Interviewer: What is the target, and where is the site?

Designer: It is a bacterial YCII-related domain-containing protein. The site spans a helical stretch, mixing charged and hydrophobic side chains, and an arginine-bearing loop. All structures and outcomes here are computed predictions, so real binding may differ.

Interviewer: The target sequence is: MYIIILTYQKDLSEVEKHLEAHRAYLDKHYASGHFIASGAQVPRVGGIILCKAGSRGEVEAIIAQDPFYQHQIATYQVIDFTPTKFSEEFGKVLS

The starting antibody Fv, numbered sequentially along each chain, is: VH: EVKLQESGGGLVQPGGSLKLSCATSGFKFKYYDMYWVRQTPEKRLEWVAYIESYNGNPYYPDTVKGRFTISRDNAKNTLYLQMSRLKSEDTAMYYCARDLTNPLLAYWGQGTTVTVSS VL: DIVLTQSPSSLSASLGDTITITCHASQNIDLYLSWYQQKPGNIPKLLIYKASSLATGVPSRFSGSGSGTGFTLTISSLQPEDIATYYCQQDYGTTITFGGGTKLEIK

Computed backbone of the complex, before any changes:
């Protein structure tokens, strides 16, 4: 399981130009089951995506499809972790 | 071109109800948080409600919580504000607005007037 | 709720002046403060976001500064088209509040 941390590198005018394409990209990966949840950071310096994928290479390929990646709107940090304790409902997401 | 157009304002008695609409075009409505902001006759700006793009979660200040309901119809690209138990202090010009990536109100409609008087 | 107190409530200045408007937040709101301009008869227009960043198309004579609880809007080289009411707005957390406004007139 992966946590993807986005940090914005450009101002709001540049972010706005790609926002709809980025939102469509998120919809695609929610539909495929790769994305579990996503949201803005607090403070709003970027976003976070919870991602299911088979490998780090797959996560990097998924990131490469992001219009924000392609236009250098954000930088991406990937954290790989294996949940060892979780709620019953979260266990259903992992399976 | 982003366009926002409010409607449904009018004169109403205290305790009455109104439903405002905001028709939108020129952007993918479902991707944006949407806002209602009012301007009182004294020219003060007051946030009234907003609704999140994906989860549809509504947020309200204490002054209207329990009396106003924000909703959205993504199929019709339309934002709504159901107002009930209206008070004289609810008299204002009501604007709908769209954010950018933060709740920054960069796009505003022209407004619809609500007057609450006996 | 987070209260924003603007000062002054009104201001009269001459063309070419530099003026300042302040906004005080009742609690720490980090950089989450924006400034809006509303010209007579018009809708509000975003000028500044994140305390100091200019919105697209805003002249460089507008500037913002501050963090935490104290914020300032500065307008240098005042022009006739700057006649407006100016509002600060915070969006820290899930609430949004506006300052009471500052009416700017040119004498």
């Amino acid at each position: 399981m992966y946590i993807i941390i986005l940090t914005y590198q450009k101002d709001l005018s540049e972010v706005e130009k790609h926002l709809e394409a980025h939102r469509a990209y998120l919809d695609k990966h929610y539909a495929s089951g790769h994305f579990i949840a996503s949201g803005a950071q607090v403070p709003r310096v970027g976003g976070i995506i919870l991602c299911k994928a088979g490998s780090r290479g797959e996560v990097e390929a998924i990131i490469a499809q992001d219009p924000f990646y392609q236009h250098q709107i954000a930088t991406y940090q990937v954290i790989d972790f294996t949940p060892t304790k979780f709620s019953e409902e979260f266990g259903k997401v992992l399976s | 071109e982003v366009k926002l157009q409010e409607s449904g304002g009018g004169l109403v008695q205290p305790g009455g109800s109104l439903k405002l609409s905001c028709a939108t075009s020129g952007f993918k409505f479902k991707y944006y948080d949407m806002y209602w902001v009012r301007q009182t006759p004294e020219k003060r700006l007051e946030w009234v409600a907003y609704i999140e793009s994906y989860n549809g979660n509504p947020y309200y200040p204490d002054t209207v919580k329990g009396r106003f309901t924000i909703s959205r119809d993504n199929a019709k690209n339309t934002l709504y504000l159901q107002m009930s138990r209206l008070k004289s202090e609810d008299t204002a010009m009501y604007y709908c607005a769209r954010d950018l990536t933060n709740p920054l109100l960069a796009y505003w409609g022209q407004g619809t007037t609500v007057t609450v008087s006996s | 709720d987070i209260v924003l107190t603007q000062s002054p409530s009104s201001l009269s200045a001459s063309l070419g002046d530099t003026i300042t408007i302040t906004c005080h937040a009742s609690q720490n709101i980090d950089l989450y403060l924006s400034w809006y301009q509303q010209k007579p008869g018009n809708i509000p227009k975003l000028l500044i976001y994140k305390a100091s960043s200019l919105a697209t198309g805003v002249p460089s004579r507008f500037s913002g500064s501050g963090s935490g609880t104290g914020f300032t809007l500065t307008i240098s080289s005042l022009q006739p088209e700057d006649i407006a009411t100016y509002y600060c707005q915070q969006d820290y957390g899930t609430t949004i509040t506006f300052g009471g406004g500052t009416k700017l007139e040119i004498k």

Heavy-chain Y32 contacts target L19 and E20, N102 meets target R44, and S53 has no steady partner. True or false: heavy-chain Y32G/S53Y/N102Q would boost predicted affinity.

Designer: False; predicted affinity goes down, and no reliable pose emerges. Losing the Y32 ring may contribute.

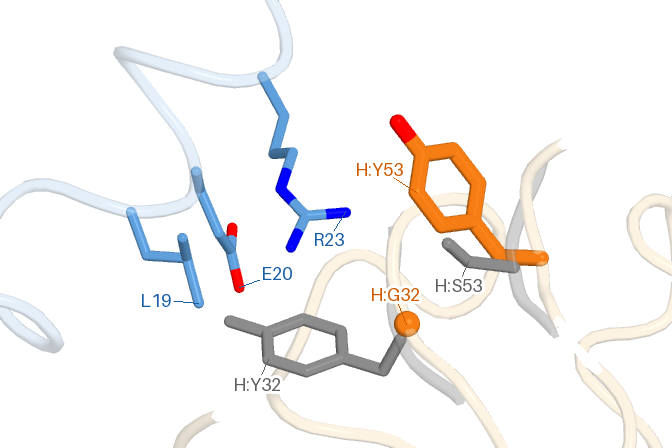
Heavy-chain S53Y/Y32G overlaid on the earlier pose, with old side chains gray, new ones orange, and target L19, E20 and R23 blue. These views use one predicted model apiece and draw its polar contacts as dashes; some don't hold up in repeat predictions, and the text doesn't count them.

Interviewer: Heavy-chain T101 touches target V15 and L19, while N102 and P103 touch target R44. What's the outcome of heavy-chain T101V/N102L/P103L?

Designer: A predicted improvement, making this variant the template for further mutations. V101 meets target L12 and V15, both leucines rest against target R44, and L102 adds a backbone hydrogen bond to it. Nonpolar side chains probably suit that patch and the arginine's aliphatic stem.

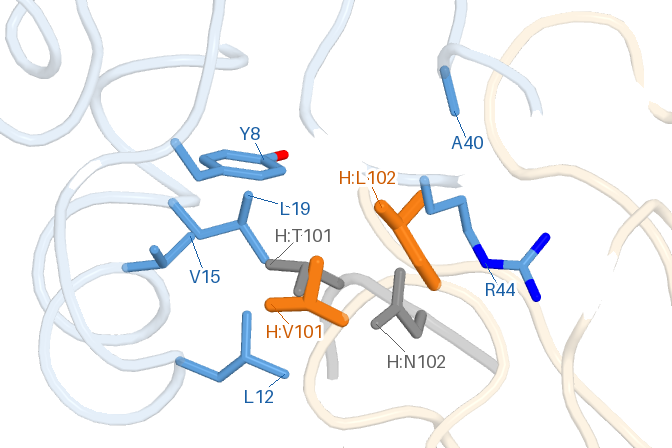
Heavy-chain T101V/N102L near target L12, V15, L19 and R44.

Interviewer: Heavy-chain L100 touches target E16. Light-chain D30 grazes target P43, and light-chain Y32 contacts target P43 and R44, hydrogen-bonding to the latter's backbone. Would heavy-chain L100V with light-chain D30E/Y32F mature affinity?

Designer: Yes, in the prediction, and it becomes the template. V100 adds target L12, F32 covers target P43 and V45, and heavy-chain D33 and D99 gain salt bridges to target R44. Removing the hydroxyl may let that arginine reposition.

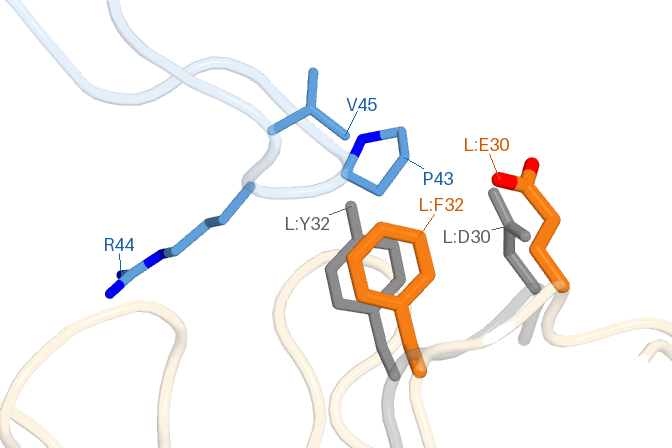
Light-chain Y32F/D30E beside target P43, R44 and V45.

Interviewer: Heavy-chain Y31 engages target E20, R23 and D27, heavy-chain L103 meets target R44, and light-chain T56 skims target S13. How does heavy-chain Y31N/L103A with light-chain T56I change binding?

Designer: It sharply erodes predicted binding, leaving no dependable pose. Asparagine probably cannot span the helix as tyrosine does.

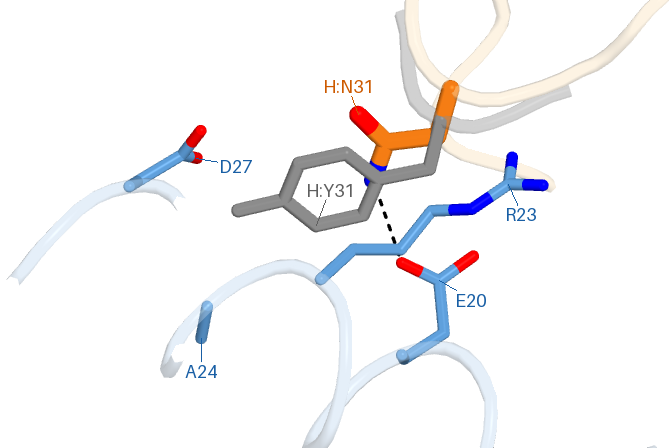
Heavy-chain Y31N with target E20, R23, A24 and D27.

Interviewer: Heavy-chain Y107 lies against and hydrogen-bonds to target E16. Heavy-chain F27 and light-chain E30 graze target E20 and P43, respectively. True or false: heavy-chain F27I/Y107H with light-chain E30H would boost affinity.

Designer: False; expected affinity falls steeply. H107 keeps the hydrogen bond but loses the packing, and light-chain H30 has no steady partner. The larger ring at 107 may matter.

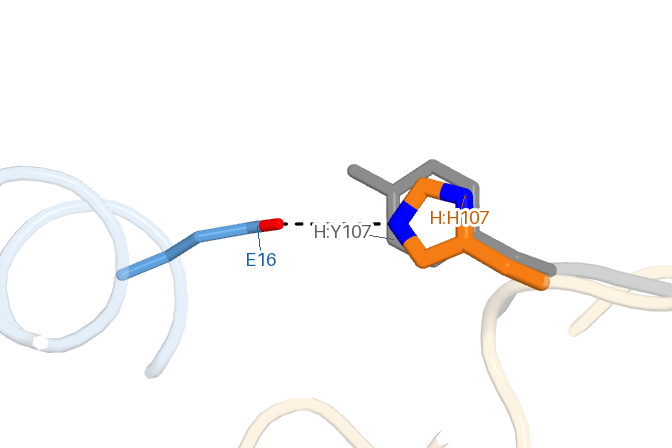
Heavy-chain Y107H beside target E16.

Interviewer: Heavy-chain S53 now hydrogen-bonds to target R23, and light-chain F32 covers target P43 and V45. What comes of heavy-chain S53K with light-chain F32K?

Designer: A large predicted reduction. K53 crowds target R23, K32 brushes target R44, and both salt bridges to R44 disappear. Charge repulsion is a likely cause.

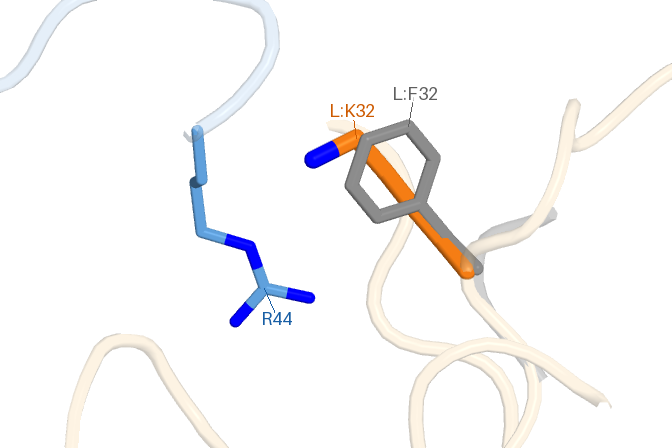
Light-chain F32K near target R44, with the old binder overlaid on the new pose.

Interviewer: Heavy-chain Y54 grazes target D27, and L103 meets target R44. Is heavy-chain Y54R/L103P affinity-maturing?

Designer: No, it erodes modelled affinity. R54 reaches target Y30 and P103 still meets target R44, so the contacts don't explain the decline.

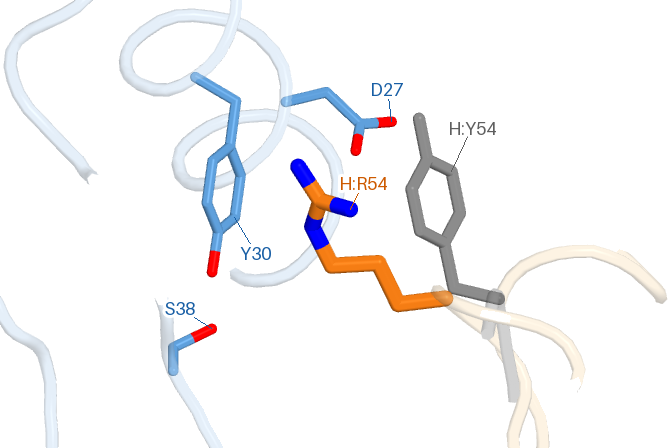
Heavy-chain Y54R with target D27, Y30 and S38.

Interviewer: Heavy-chain R98 forms a salt bridge with target E16, heavy-chain L102 touches target Y8 and R44, and light-chain G93 skims target V42 and P43. What does heavy-chain R98F/L102T with light-chain G93N do?

Designer: It greatly weakens computed binding, and the pose becomes uncertain. Removing the charge pair is one plausible reason.

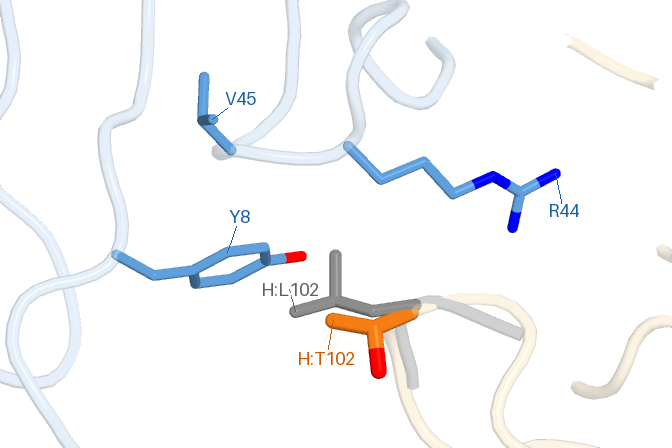
Heavy-chain L102T near target Y8, R44 and V45.

Interviewer: Heavy-chain Y32 rests on target L19 and hydrogen-bonds to target E20, while light-chain G93 hardly reaches the loop. True or false: heavy-chain Y32R with light-chain G93L would raise affinity.

Designer: False; predicted affinity drops. R32 forms salt bridges with target E16 and E20, and L93 meets target V42. However, heavy-chain Y107 loses target E16 and heavy-chain D99 loses target R44, so the new contacts may displace better ones.

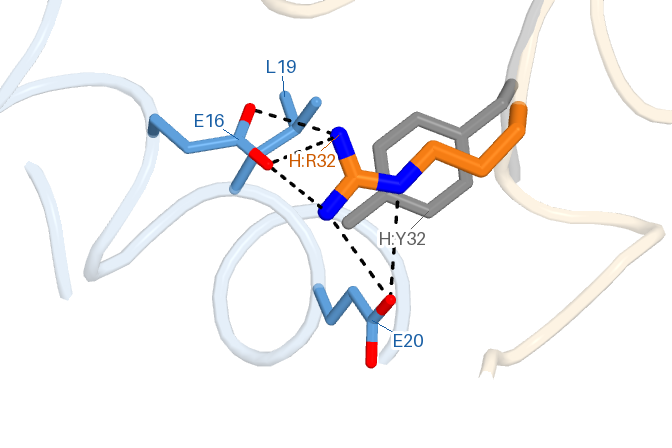
Heavy-chain Y32R with target E16, L19 and E20.

Interviewer: Heavy-chain Y107 bonds to target E16, light-chain Y92 leans on target P43, and light-chain T94 grazes target V42. What's the outcome of heavy-chain Y107F with light-chain Y92A/T94E?

Designer: A predicted reduction. F107 keeps its packing without the hydrogen bond, A92 and E94 only brush the loop, and both salt bridges to target R44 vanish. Either tyrosine could be missed.

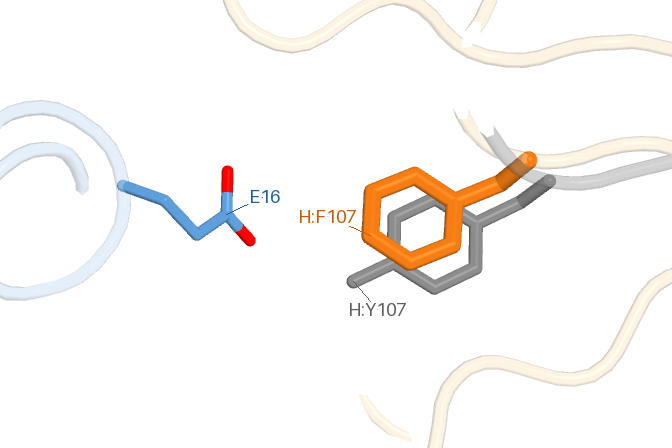
Heavy-chain Y107F beside target E16.

Interviewer: Heavy-chain K28 only skims target E20, and L104 touches target L12. Would heavy-chain K28T/L104V mature affinity?

Designer: Yes, predicted affinity rises greatly, and this becomes the template. T28 hydrogen-bonds to target E20 through both backbone and side chain. V104 leaves the interface, while heavy-chain L102 picks up target L12. A short hydroxyl side chain may hold the glutamate better than flexible lysine, though neither mutation is isolated.

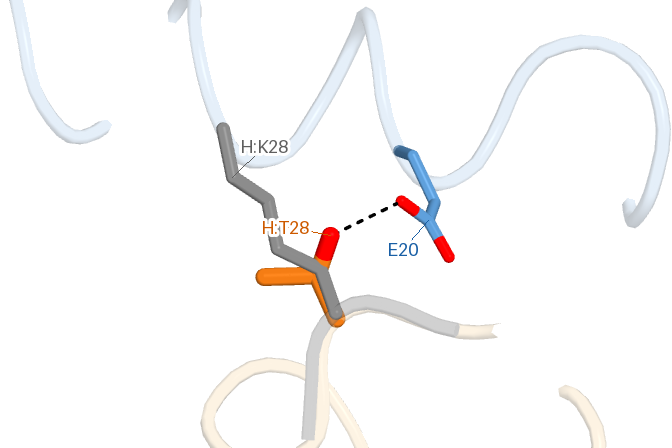
Heavy-chain K28T beside target E20.

Interviewer: Heavy-chain Y31 and Y54 both touch target R23 and hydrogen-bond to target D27, while heavy-chain D33 pairs with target R44. How does heavy-chain Y31F/D33A/Y54R affect binding?

Designer: It severely erodes predicted binding, with no trustworthy pose. Removing two hydroxyls and a carboxylate probably leaves those target charges poorly partnered.

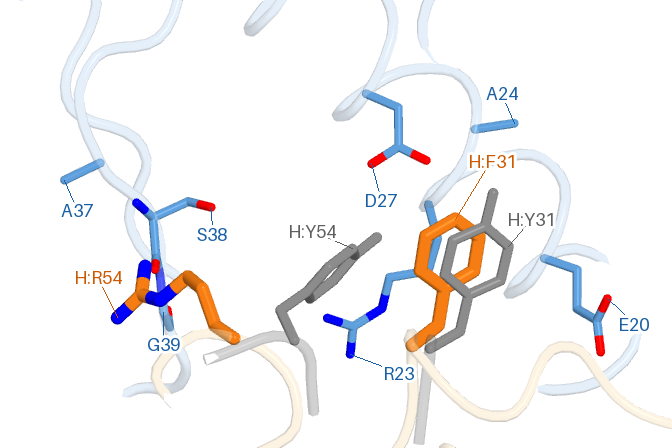
Heavy-chain Y31F/Y54R overlaid on the earlier pose near target E20, R23 and D27.

Interviewer: Heavy-chain D99 pairs with target R44, light-chain Y92 meets target P43, and light-chain G93 grazes target V42. True or false: heavy-chain D99L with light-chain Y92F/G93R would boost affinity.

Designer: False; expected affinity plunges. The light-chain contacts persist, but L99 has no steady partner, and heavy-chain K30 loses its salt bridge to target D27. A more positive binder surface may suit the arginine-bearing loop poorly.

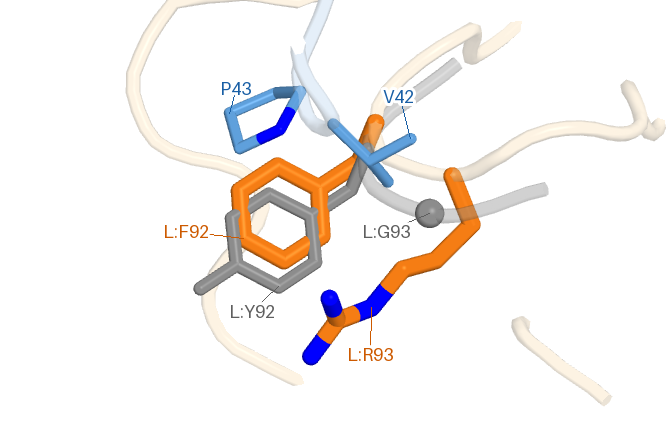
Light-chain Y92F/G93R beside target V42 and P43.

Interviewer: Heavy-chain S53 now just brushes target R23, and D99 pairs with target R44. What results from heavy-chain S53D/D99G?

Designer: A predicted improvement, and the new template. D53 forms a salt bridge with target R23. G99 makes no steady contact, but heavy-chain E52 takes over at target R44. Heavy-chain K30 again loses its bridge, so both it and D99 seem dispensable when other acids engage the arginines.

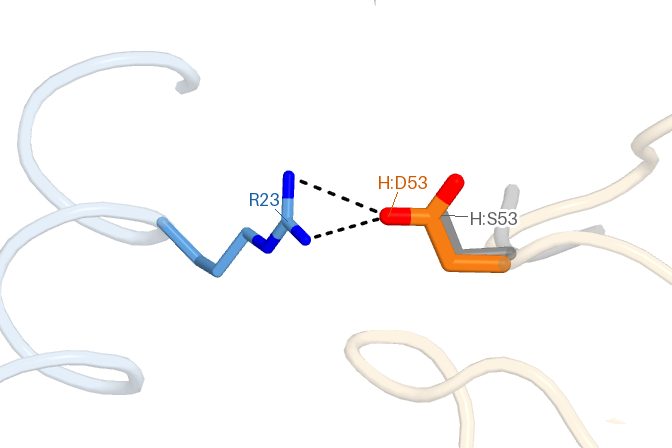
Heavy-chain S53D beside target R23.

Interviewer: Heavy-chain Y32 contacts target L19 and E20, and D33 pairs with target R44. Does heavy-chain Y32T/D33Q mature affinity?

Designer: No, computed affinity falls sharply, without a credible pose. Threonine probably lacks the ring's reach, and glutamine lacks the charge.

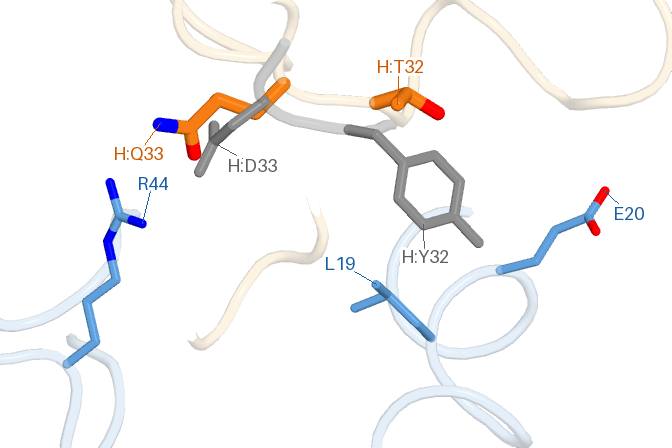
Heavy-chain Y32T/D33Q with target L19, E20 and R44.

Interviewer: Heavy-chain T28 and R98 hold target E20 and E16, respectively, while light-chain F32 covers target P43, R44 and V45. How does heavy-chain T28I/R98I with light-chain F32S change binding?

Designer: It greatly erodes modelled binding, and the binder cannot be placed reliably. Three anchors change together, so any could be responsible.

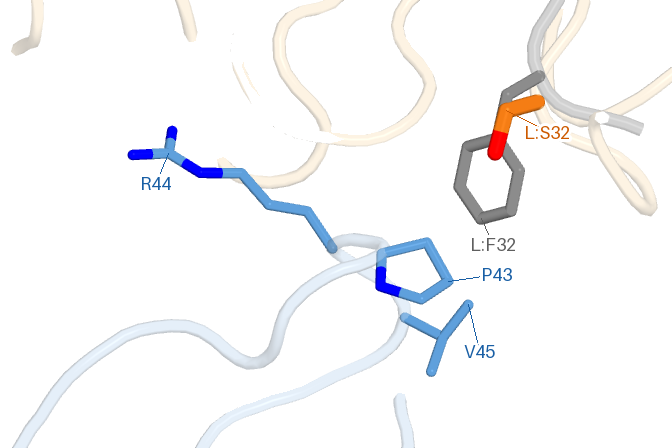
Light-chain F32S beside target P43, R44 and V45.

Interviewer: Heavy-chain R98 and light-chain F32 have those same partners, and heavy-chain L102 touches target L12 and R44. True or false: heavy-chain R98S/L102G with light-chain F32L would raise affinity.

Designer: False; predicted affinity drops steeply, again with an uncertain pose. Losing both a salt bridge and nonpolar bulk is the likely cost.

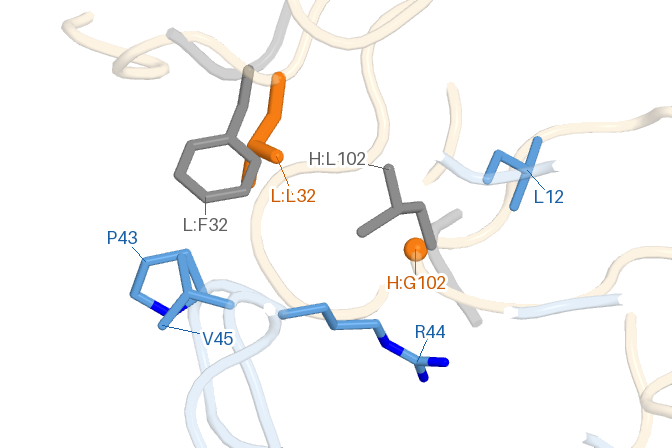
Light-chain F32L and heavy-chain L102G near target L12, P43, R44 and V45.

Interviewer: Which variant is best overall?

Designer: The one carrying heavy-chain K28T/S53D/D99G/L100V/T101V/N102L/P103L/L104V and light-chain D30E/Y32F. It is predicted to bind far better than the start, with a confidently modelled interface.

Its sequence is: VH: EVKLQESGGGLVQPGGSLKLSCATSGFTFKYYDMYWVRQTPEKRLEWVAYIEDYNGNPYYPDTVKGRFTISRDNAKNTLYLQMSRLKSEDTAMYYCARGVVLLVLAYWGQGTTVTVSS VL: DIVLTQSPSSLSASLGDTITITCHASQNIELFLSWYQQKPGNIPKLLIYKASSLATGVPSRFSGSGSGTGFTLTISSLQPEDIATYYCQQDYGTTITFGGGTKLEIK

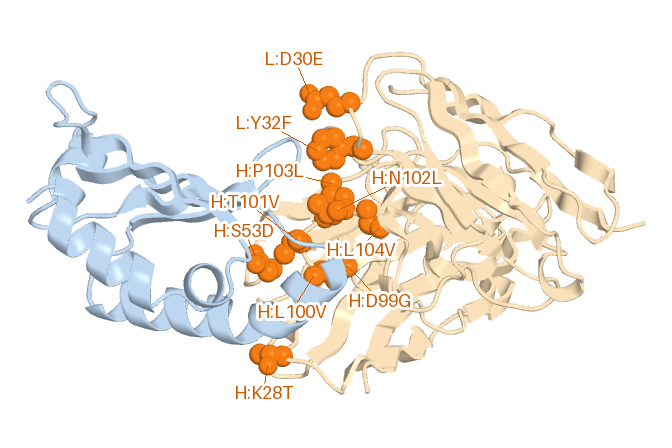
The final complex, with the target pale blue, the binder pale orange and mutated side chains as orange spheres.

Interviewer: What does this target want from a binder?

Designer: The predictions favor a nonpolar center ringed by matched polar partners. Heavy-chain valines and leucines at 100 to 103 cover target L12, V15, L19 and R44, while aromatic light-chain F32 and Y92 sit against the loop around target P43.

Around them, heavy-chain R98 and Y107 hold target E16, heavy-chain T28 and Y32 hold target E20, and heavy-chain Y31 and Y54 bond to target D27. The arginines favor acids: heavy-chain D53 for target R23, and heavy-chain D33 and E52 for target R44.

Because the mutations come in groups, individual roles remain inferences. Still, the predictions disfavor adding positive charge near those arginines, neutralizing heavy-chain D33 or R98, and giving up the rings at heavy-chain 31 and 32 or light-chain 32.